Q: What is the target, and where does the binder sit?

A: It is a DUF1902 domain-containing protein from Saccharomonospora. The binder, a nanobody, covers a site made mostly of loops, with an acidic patch on a strand. All structures and binding effects here are model predictions, and experiments might show otherwise.

Q: I have both sequences, numbered sequentially without an antibody scheme.

Target: MTQQIELMLRFDWGAGPFWVSVDQSISDDYSVEDITEVIAVSEVLLAEIAAWNQRYQQTFDHADPASSGIADPEKQKQWVDEGLQLARRLKYEVGPAVQVTYVPLGGQESIISA

Starting nanobody: QVQLQESGGGLVQPGGSLRLSCAASGSDLSTLWVGWYRQVPGKERELVATIERRDRTVFADSARGRFTISRGNAKNTVYLQMNNLKPEDTAVYYCWSMIPGGFVDDTWGQGTQVTVSS

The predicted pose of the binder on its target:
């Protein structure tokens, strides 16, 4: 494959969690159902990323959107750390030709090395 | 800054229809999580419908089957089509949007009155 693919794991409300840029384009988001249209990822890892993403997405409070999210800082940090481990597994699966970054909620993005 | 403006409210008889519009300035609604909420004086604001970035929709039970939410051909507009309106649908309807970035950072319109009365 001659294209440069950049893959980001990043939470955002009602979007992602995969964000893909091809040849330095503006990135676009993909769900766990759609990401295999552009990048091969095992079903096991996709299921785990889906569950991880849904645990945060489901905290959206429809009655009071401002109260959404994980309120306990320790539990939020644990969830963020889980995302990092998933990003490392993602990097292992996609190989050296795909750059993977993880953007922790509330933190700095980092490029994931295998 | 995203600023939202609702329009299309008014007085309608039971069984009637209205289409509410939410227009944005300062940003493009086509990439945002956008929704409609309503509030009866003295009660808490409640969800009516939302539309996600990739057009997945969620409806409150009271709206499911009667209302639809859609994006307009122009990237700055979201519509709420309300059919078979009932007196209990009387409320101020607010457009809402979540600002991208993963934090809880939302914005609300000024509201438009819908009154369903014979």
């Amino acid at each position: 494959m001659t294209q440069q693919i950049e893959l980001m794991l990043r939470f955002d409300w009602g979007a992602g969690p995969f964000w893909v840029s091809v040849d330095q384009s503006i990135s676009d988001d993909y769900s766990v159902e759609d990401i295999t249209e552009v990048i091969a990822v095992s079903e096991v890892l996709l299921a785990e990323i889906a569950a991880w993403n849904q645990r945060y997405q489901q905290t959206f409070d429809h009655a009071d959107p401002a109260s959404s999210g994980i309120a306990d800082p320790e539990k939020q940090k644990q969830w963020v750390d889980e995302g990092l481990q998933l990003a490392r597994r993602l990097k292992y699966e996609v190989g050296p030709a795909v750059q993977v970054t993880y953007v922790p909620l509330g933190g700095q993005e980092s490029i994931i090395s295998a | 800054q995203v600023q939202l403006q609702e329009s299309g409210g008014g007085l309608v008889q039971p069984g009637g229809s209205l289409r509410l519009s939410c227009a944005a300035s300062g940003s493009d609604l086509s990439t945002l999580w956008v929704g409609w909420y309503r509030q009866v004086p003295g009660k808490e604001r409640e969800l009516v419908a939302t539309i996600e970035r990739r057009d997945r929709t969620v409806f409150a039970d009271s709206a499911r089957g009667r209302f639809t939410i859609s994006r307009g051909n122009a990237k700055n507009t979201v519509y709420l089509q309300m059919n078979n309106l009932k007196p209990e649908d009387t409320a101020v309807y607010y457009c809402w949007s979540m600002i991208p970035g993963g934090f809880v950072d939302d914005t609300w319109g000024q509201g438009t009155q819908v009154t369903v009365s014979s």

How do they meet?

A: The binder's CDR3 runs along target Asp12 and Trp13, while its CDR2 faces target Gly14, Ala15, Asp28 and Asp29. CDR1 and framework side chains join CDR3 against target Trp13, Phe60, His62 and Pro65. The best design at any point is the baseline for the next mutant.

Q: What happens with leucine in place of both Glu52 and Arg54 in CDR2?

A: Predicted binding is far weaker. Glu52 rests against target Gly14, and Arg54 makes a salt bridge and a hydrogen bond with target Asp29. The mutant has no reliable pose. Leucine cannot supply those polar bonds, though the two changes cannot be judged separately.

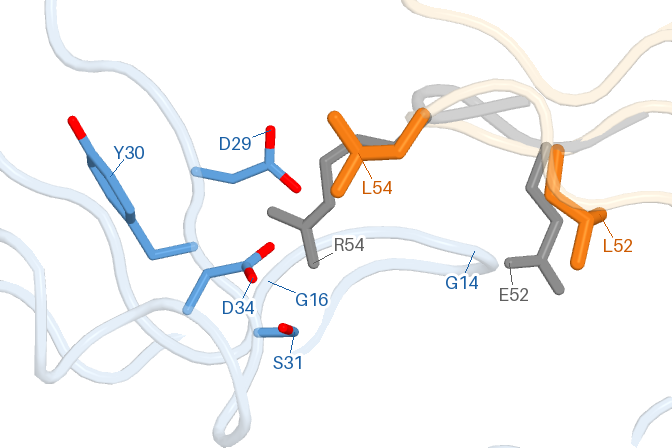
Leucines at 52 and 54, laid onto the earlier pose near target Gly14 and Asp29, with old side chains gray, new ones orange and target residues blue. The close-ups each come from a single predicted structure, whose polar contacts are dashed; the text follows the consensus of the predictions, so the two can differ.

Q: And aspartate in place of Gly102 with leucine in place of Phe103, in CDR3?

A: The pair is expected to hurt. In the baseline, Gly102 hydrogen-bonds through its backbone to target Asp12 and Trp13, and Phe103 bonds likewise to Trp13 while touching target Gly106. The mutant settles into no dependable position.

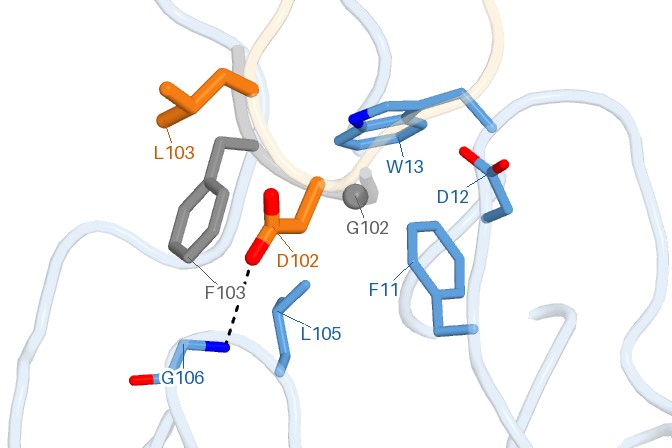
Aspartate at 102 and leucine at 103 near target Asp12, Trp13 and Gly106.

Q: What about aspartate in place of Gly102 alone?

A: This too is disfavored by the calculation. Again no trustworthy pose emerges, even with Phe103 intact. A side chain may crowd the close backbone approach that glycine allows, and a negative charge beside target Asp12 could add repulsion.

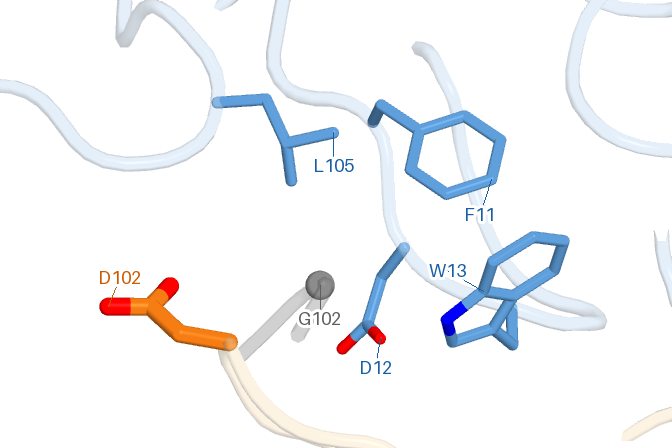
Aspartate at 102 beside target Asp12 and Trp13.

Q: How about methionine in place of Trp33 in CDR1, with glutamate in place of Asp106 in CDR3?

A: This mutant is predicted to bind more tightly and becomes the baseline. Met33 keeps tryptophan's contacts with target Trp13 and Phe60 but leaves Gly14. Binder residue 106 only grazes target Pro65 and Ala66, before and after. Elsewhere, Arg54 moves its hydrogen bond to the backbone of target Gly16, and Val58 replaces Tyr37 in packing against target His62. A slimmer residue at 33 may let the interface settle, but neither change is isolated.

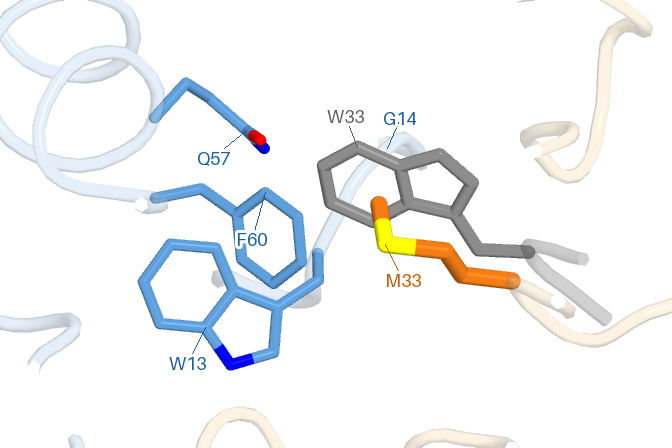
Methionine at 33 near target Trp13, Gly14 and Phe60.

Q: What does tyrosine in place of Arg54 do?

A: Predicted binding is weaker. The arginine lies against target Ala15, bonds to the Gly16 backbone and pairs with Asp29, whereas tyrosine merely brushes Asp29. This spot seems to suit a long, positive hydrogen-bond donor better than a neutral ring.

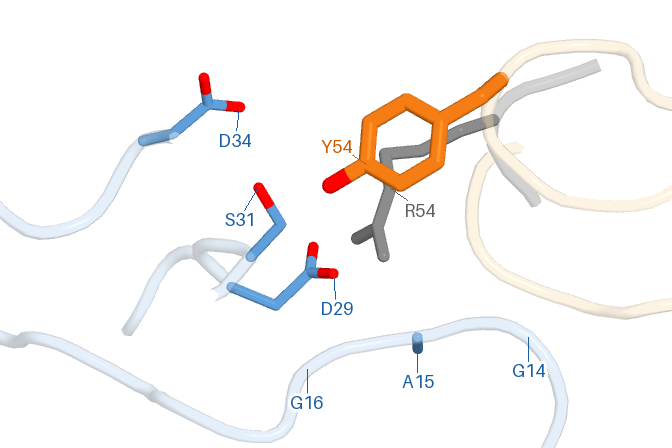
Tyrosine at 54 near target Ala15, Gly16 and Asp29.

Q: And lysine in place of Gly102?

A: It is predicted to be damaging. Glycine's backbone bonds to target Asp12 and Trp13 give way to faint contact with Trp13 and Leu105. Since both charges fare badly here, the likelier problem is having a side chain at all.

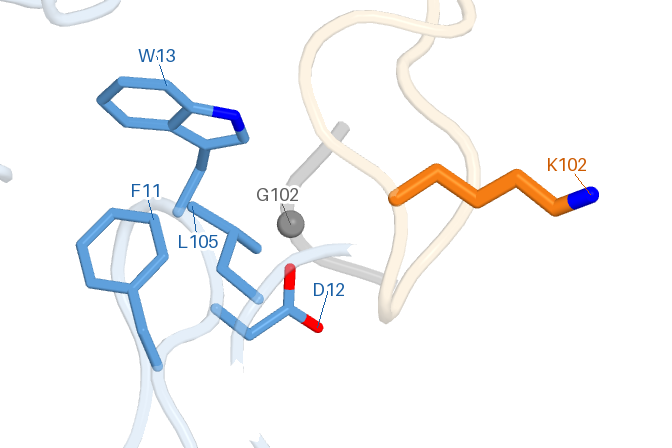
Lysine at 102 near target Asp12, Trp13 and Leu105.

Q: What about leucine in place of Val58 in CDR2, with glutamine in place of Pro100 in CDR3?

A: The calculation disfavors the pair. Little differs locally: residue 58 still meets target His62, and residue 100 still hardly reaches target Asp12. However, Arg54 loses its bond to target Gly16, and Phe103 loses its hold on target Trp13 and Leu105, despite some new packing elsewhere. Removing proline might loosen CDR3, but either change could be responsible.

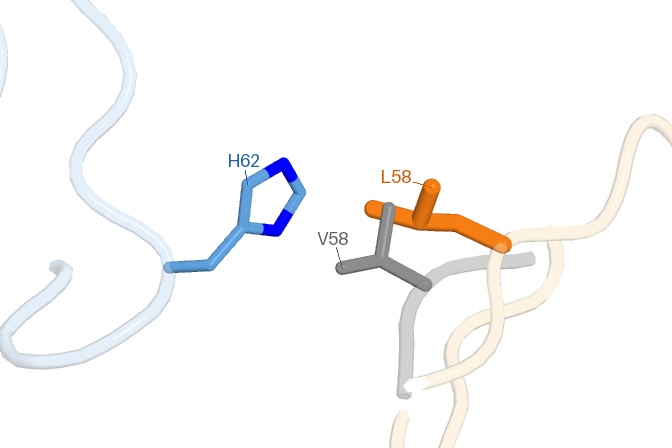
Leucine at 58 beside target His62.

Q: How does lysine in place of Arg53 fare, together with asparagine in place of Arg54?

A: The mutant is predicted to bind more weakly. Lys53 keeps the salt bridge to target Asp29 but gives up arginine's packing on Ala15 and Asp29. Asn54, short and neutral, makes no lasting contact. Together they probably leave CDR2 with too little grip.

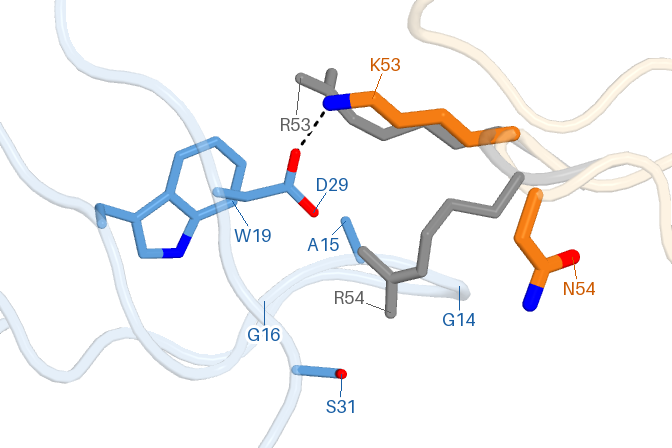
Lysine at 53 and asparagine at 54 near target Ala15, Gly16 and Asp29.

Q: And tyrosine in place of Arg53?

A: That is expected to hurt. Tyrosine still packs against target Ala15 and Asp29, trades the salt bridge for a hydrogen bond, and adds a backbone bond to target Gly14. Framework Leu47 loses touch with target His62. With so much retained, the contacts offer no clear explanation.

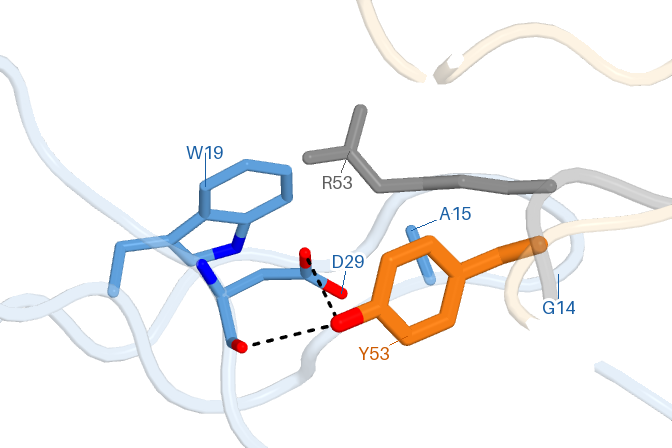
Tyrosine at 53 near target Gly14, Ala15 and Asp29.

Q: What comes of phenylalanine in place of Met33?

A: Predicted binding is stronger, and this mutant is the new baseline. Both residues touch target Trp13 and Phe60, so any gain presumably lies in the quality of the fit. A rigid ring may nestle against those aromatics better than flexible methionine, without tryptophan's bulk.

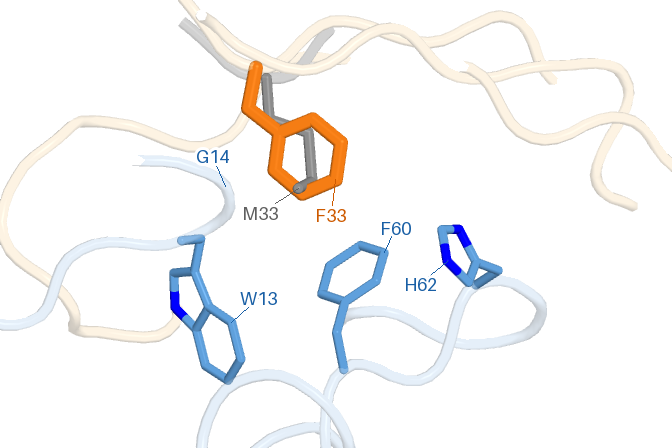
Phenylalanine at 33 near target Trp13 and Phe60.

Q: What about asparagine in place of Arg54, with threonine in place of Trp96 in CDR3?

A: The combination is predicted to be severely damaging. It removes the arginine that engages target Ala15, Gly16, Asp29 and Ser31, and the large ring covering target Phe60 and Pro65. No credible pose remains. Both replacements are probably too short to reach these partners, though their shares of the loss are unknown.

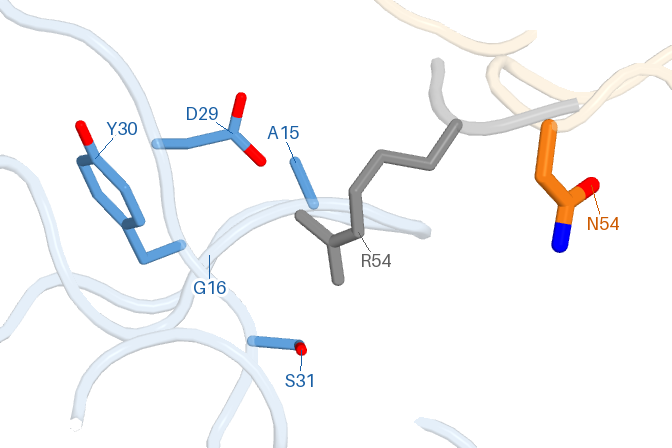
Asparagine at 54 near target Gly16, Asp29 and Ser31.

Q: And lysine in place of Gly102 with tyrosine in place of Phe103?

A: This mutant is predicted to bind far more weakly. Tyr103 keeps the backbone bond to target Trp13 and the contact with Leu105, but leaves target Gly106. Lys102 loses glycine's backbone bonds, and neighboring Gly101 lets go of target Asp12. That fits the earlier lysine result, while tyrosine's own effect is uncertain.

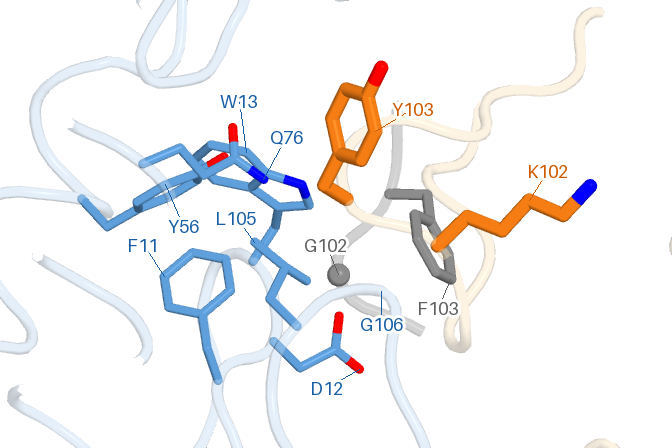
Lysine at 102 and tyrosine at 103 near target Asp12, Trp13, Leu105 and Gly106.

Q: What does asparagine in place of Arg53 do?

A: It is predicted to be tolerated, with about the same binding, so the baseline stays. The salt bridges to target Asp28 and Asp29 vanish, along with packing on Ala15 and Trp19, and Arg54 loses its bond to target Gly16. In exchange, Asn53 bonds to the backbone of target Gly14, Glu52 to target His62, and Pro100 to target Trp13. This rearrangement, not seen with tyrosine, may offset the lost charge.

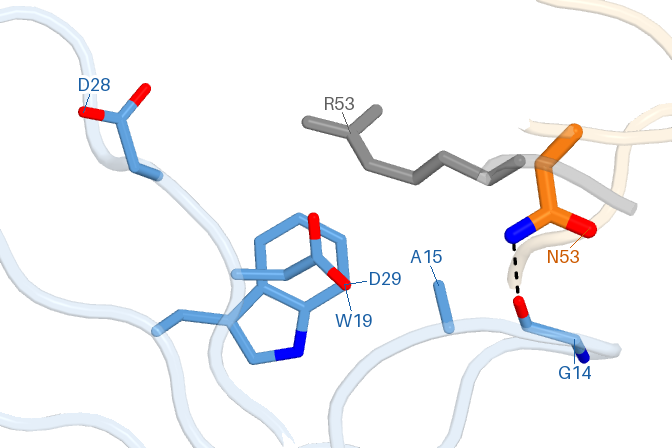
Asparagine at 53 near target Gly14, Asp28 and Asp29.

Q: How about proline in place of Val104 in CDR3?

A: Predicted binding is weaker. Valine touches target Ala66 and Ser68, while proline reaches only Ala66. Its ring also constrains the backbone, which may suit this stretch poorly.

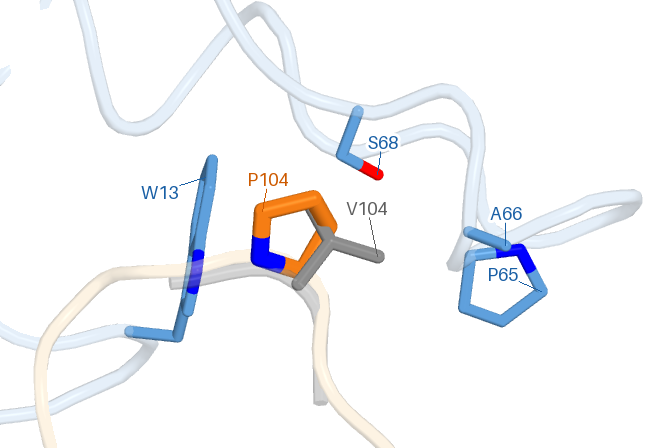
Proline at 104 near target Ala66 and Ser68.

Q: And asparagine in place of Val58?

A: The calculation shows essentially no difference, and the baseline keeps valine. Either residue rests against target His62, suggesting that this contact does not require a hydrophobic side chain.

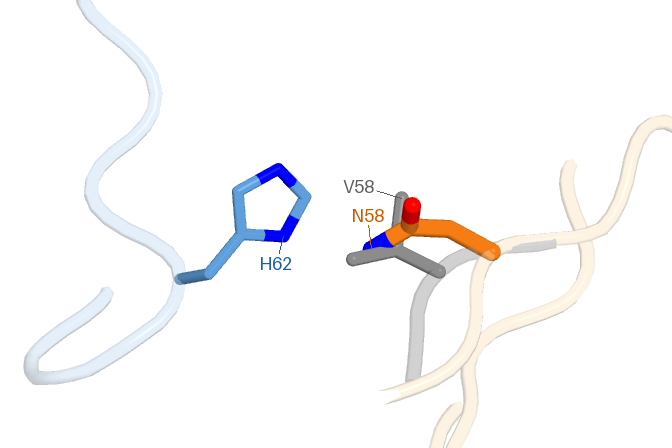
Asparagine at 58 beside target His62.

Q: What about leucine in place of Glu52 with isoleucine in place of Val58?

A: The pair is strongly disfavored by the calculation. The baseline residues touch target Gly14 and His62 respectively, but the mutant cannot be placed with confidence. Both mutants carrying Leu52 fare this way, which casts suspicion on it, although it never appears alone and Glu52's modest contact does not explain so large an effect.

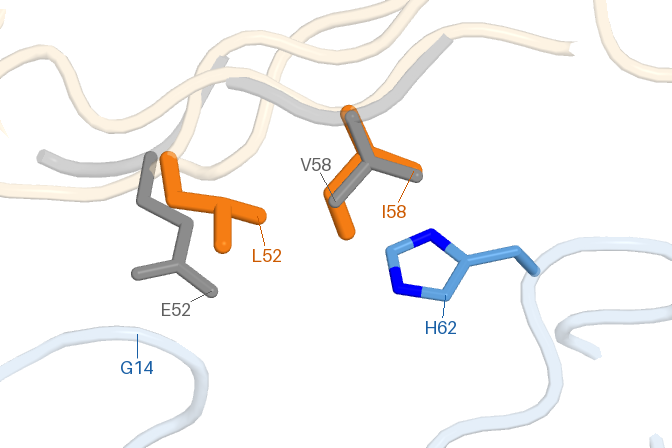
Leucine at 52 and isoleucine at 58, laid onto the earlier pose near target Gly14 and His62.

Q: And lysine in place of Arg54 with aspartate in place of Gly102?

A: This is expected to hurt badly. Lys54 still pairs with target Asp29 but lacks arginine's contacts with Ala15, Gly16 and Ser31. Asp102 only skims target Leu105, and its neighbors suffer too: Phe103 loses its bond to target Trp13, and Val104 leaves target Ala66 and Ser68. Asp102 is unfavorable alone, so lysine's contribution is unclear.

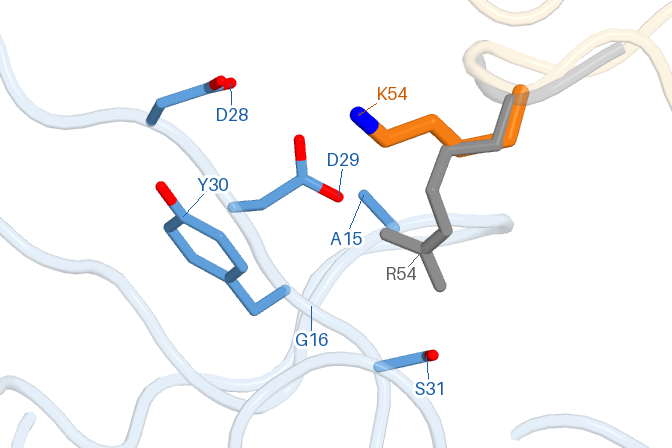
Lysine at 54 near target Ala15, Gly16, Asp29 and Ser31.

Q: Which design is best overall?

A: It has phenylalanine in place of Trp33 and glutamate in place of Asp106. It is predicted to bind much more tightly than the start, with moderate confidence in the modelled interface.

Final nanobody: QVQLQESGGGLVQPGGSLRLSCAASGSDLSTLFVGWYRQVPGKERELVATIERRDRTVFADSARGRFTISRGNAKNTVYLQMNNLKPEDTAVYYCWSMIPGGFVDETWGQGTQVTVSS

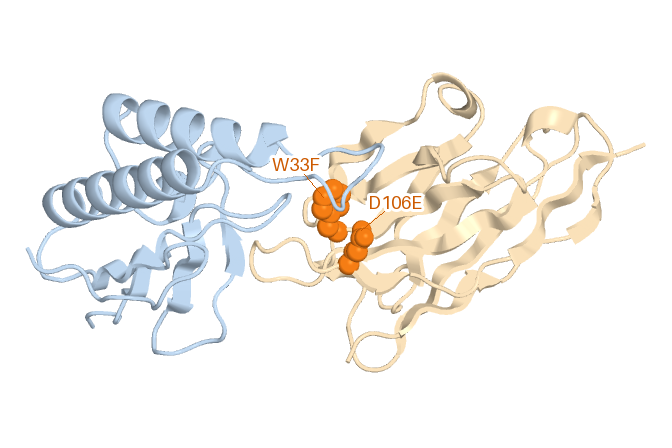
The final complex, with the target pale blue, the binder pale orange and the side chains that differ from the start as orange spheres.

Q: So what does this target want from a binder?

A: The predictions favor a CDR3 whose backbone, from Gly101 to Phe103, lies close against target Asp12 and Trp13, with glycine at 102 and valine rather than proline at 104. They favor phenylalanine at binder position 33 against target Trp13 and Phe60, in a hydrophobic cluster with binder Trp96 and Met98. In CDR2, they favor arginine at 54, which reaches both target Asp29 and the Gly16 backbone. Position 53 accepts arginine or asparagine, and 58 accepts valine or asparagine.

They argue against charged side chains at 102 and tyrosine at 53 or 54. Leucine at 52 and a small residue at 96 also look risky, though that evidence comes only from paired changes.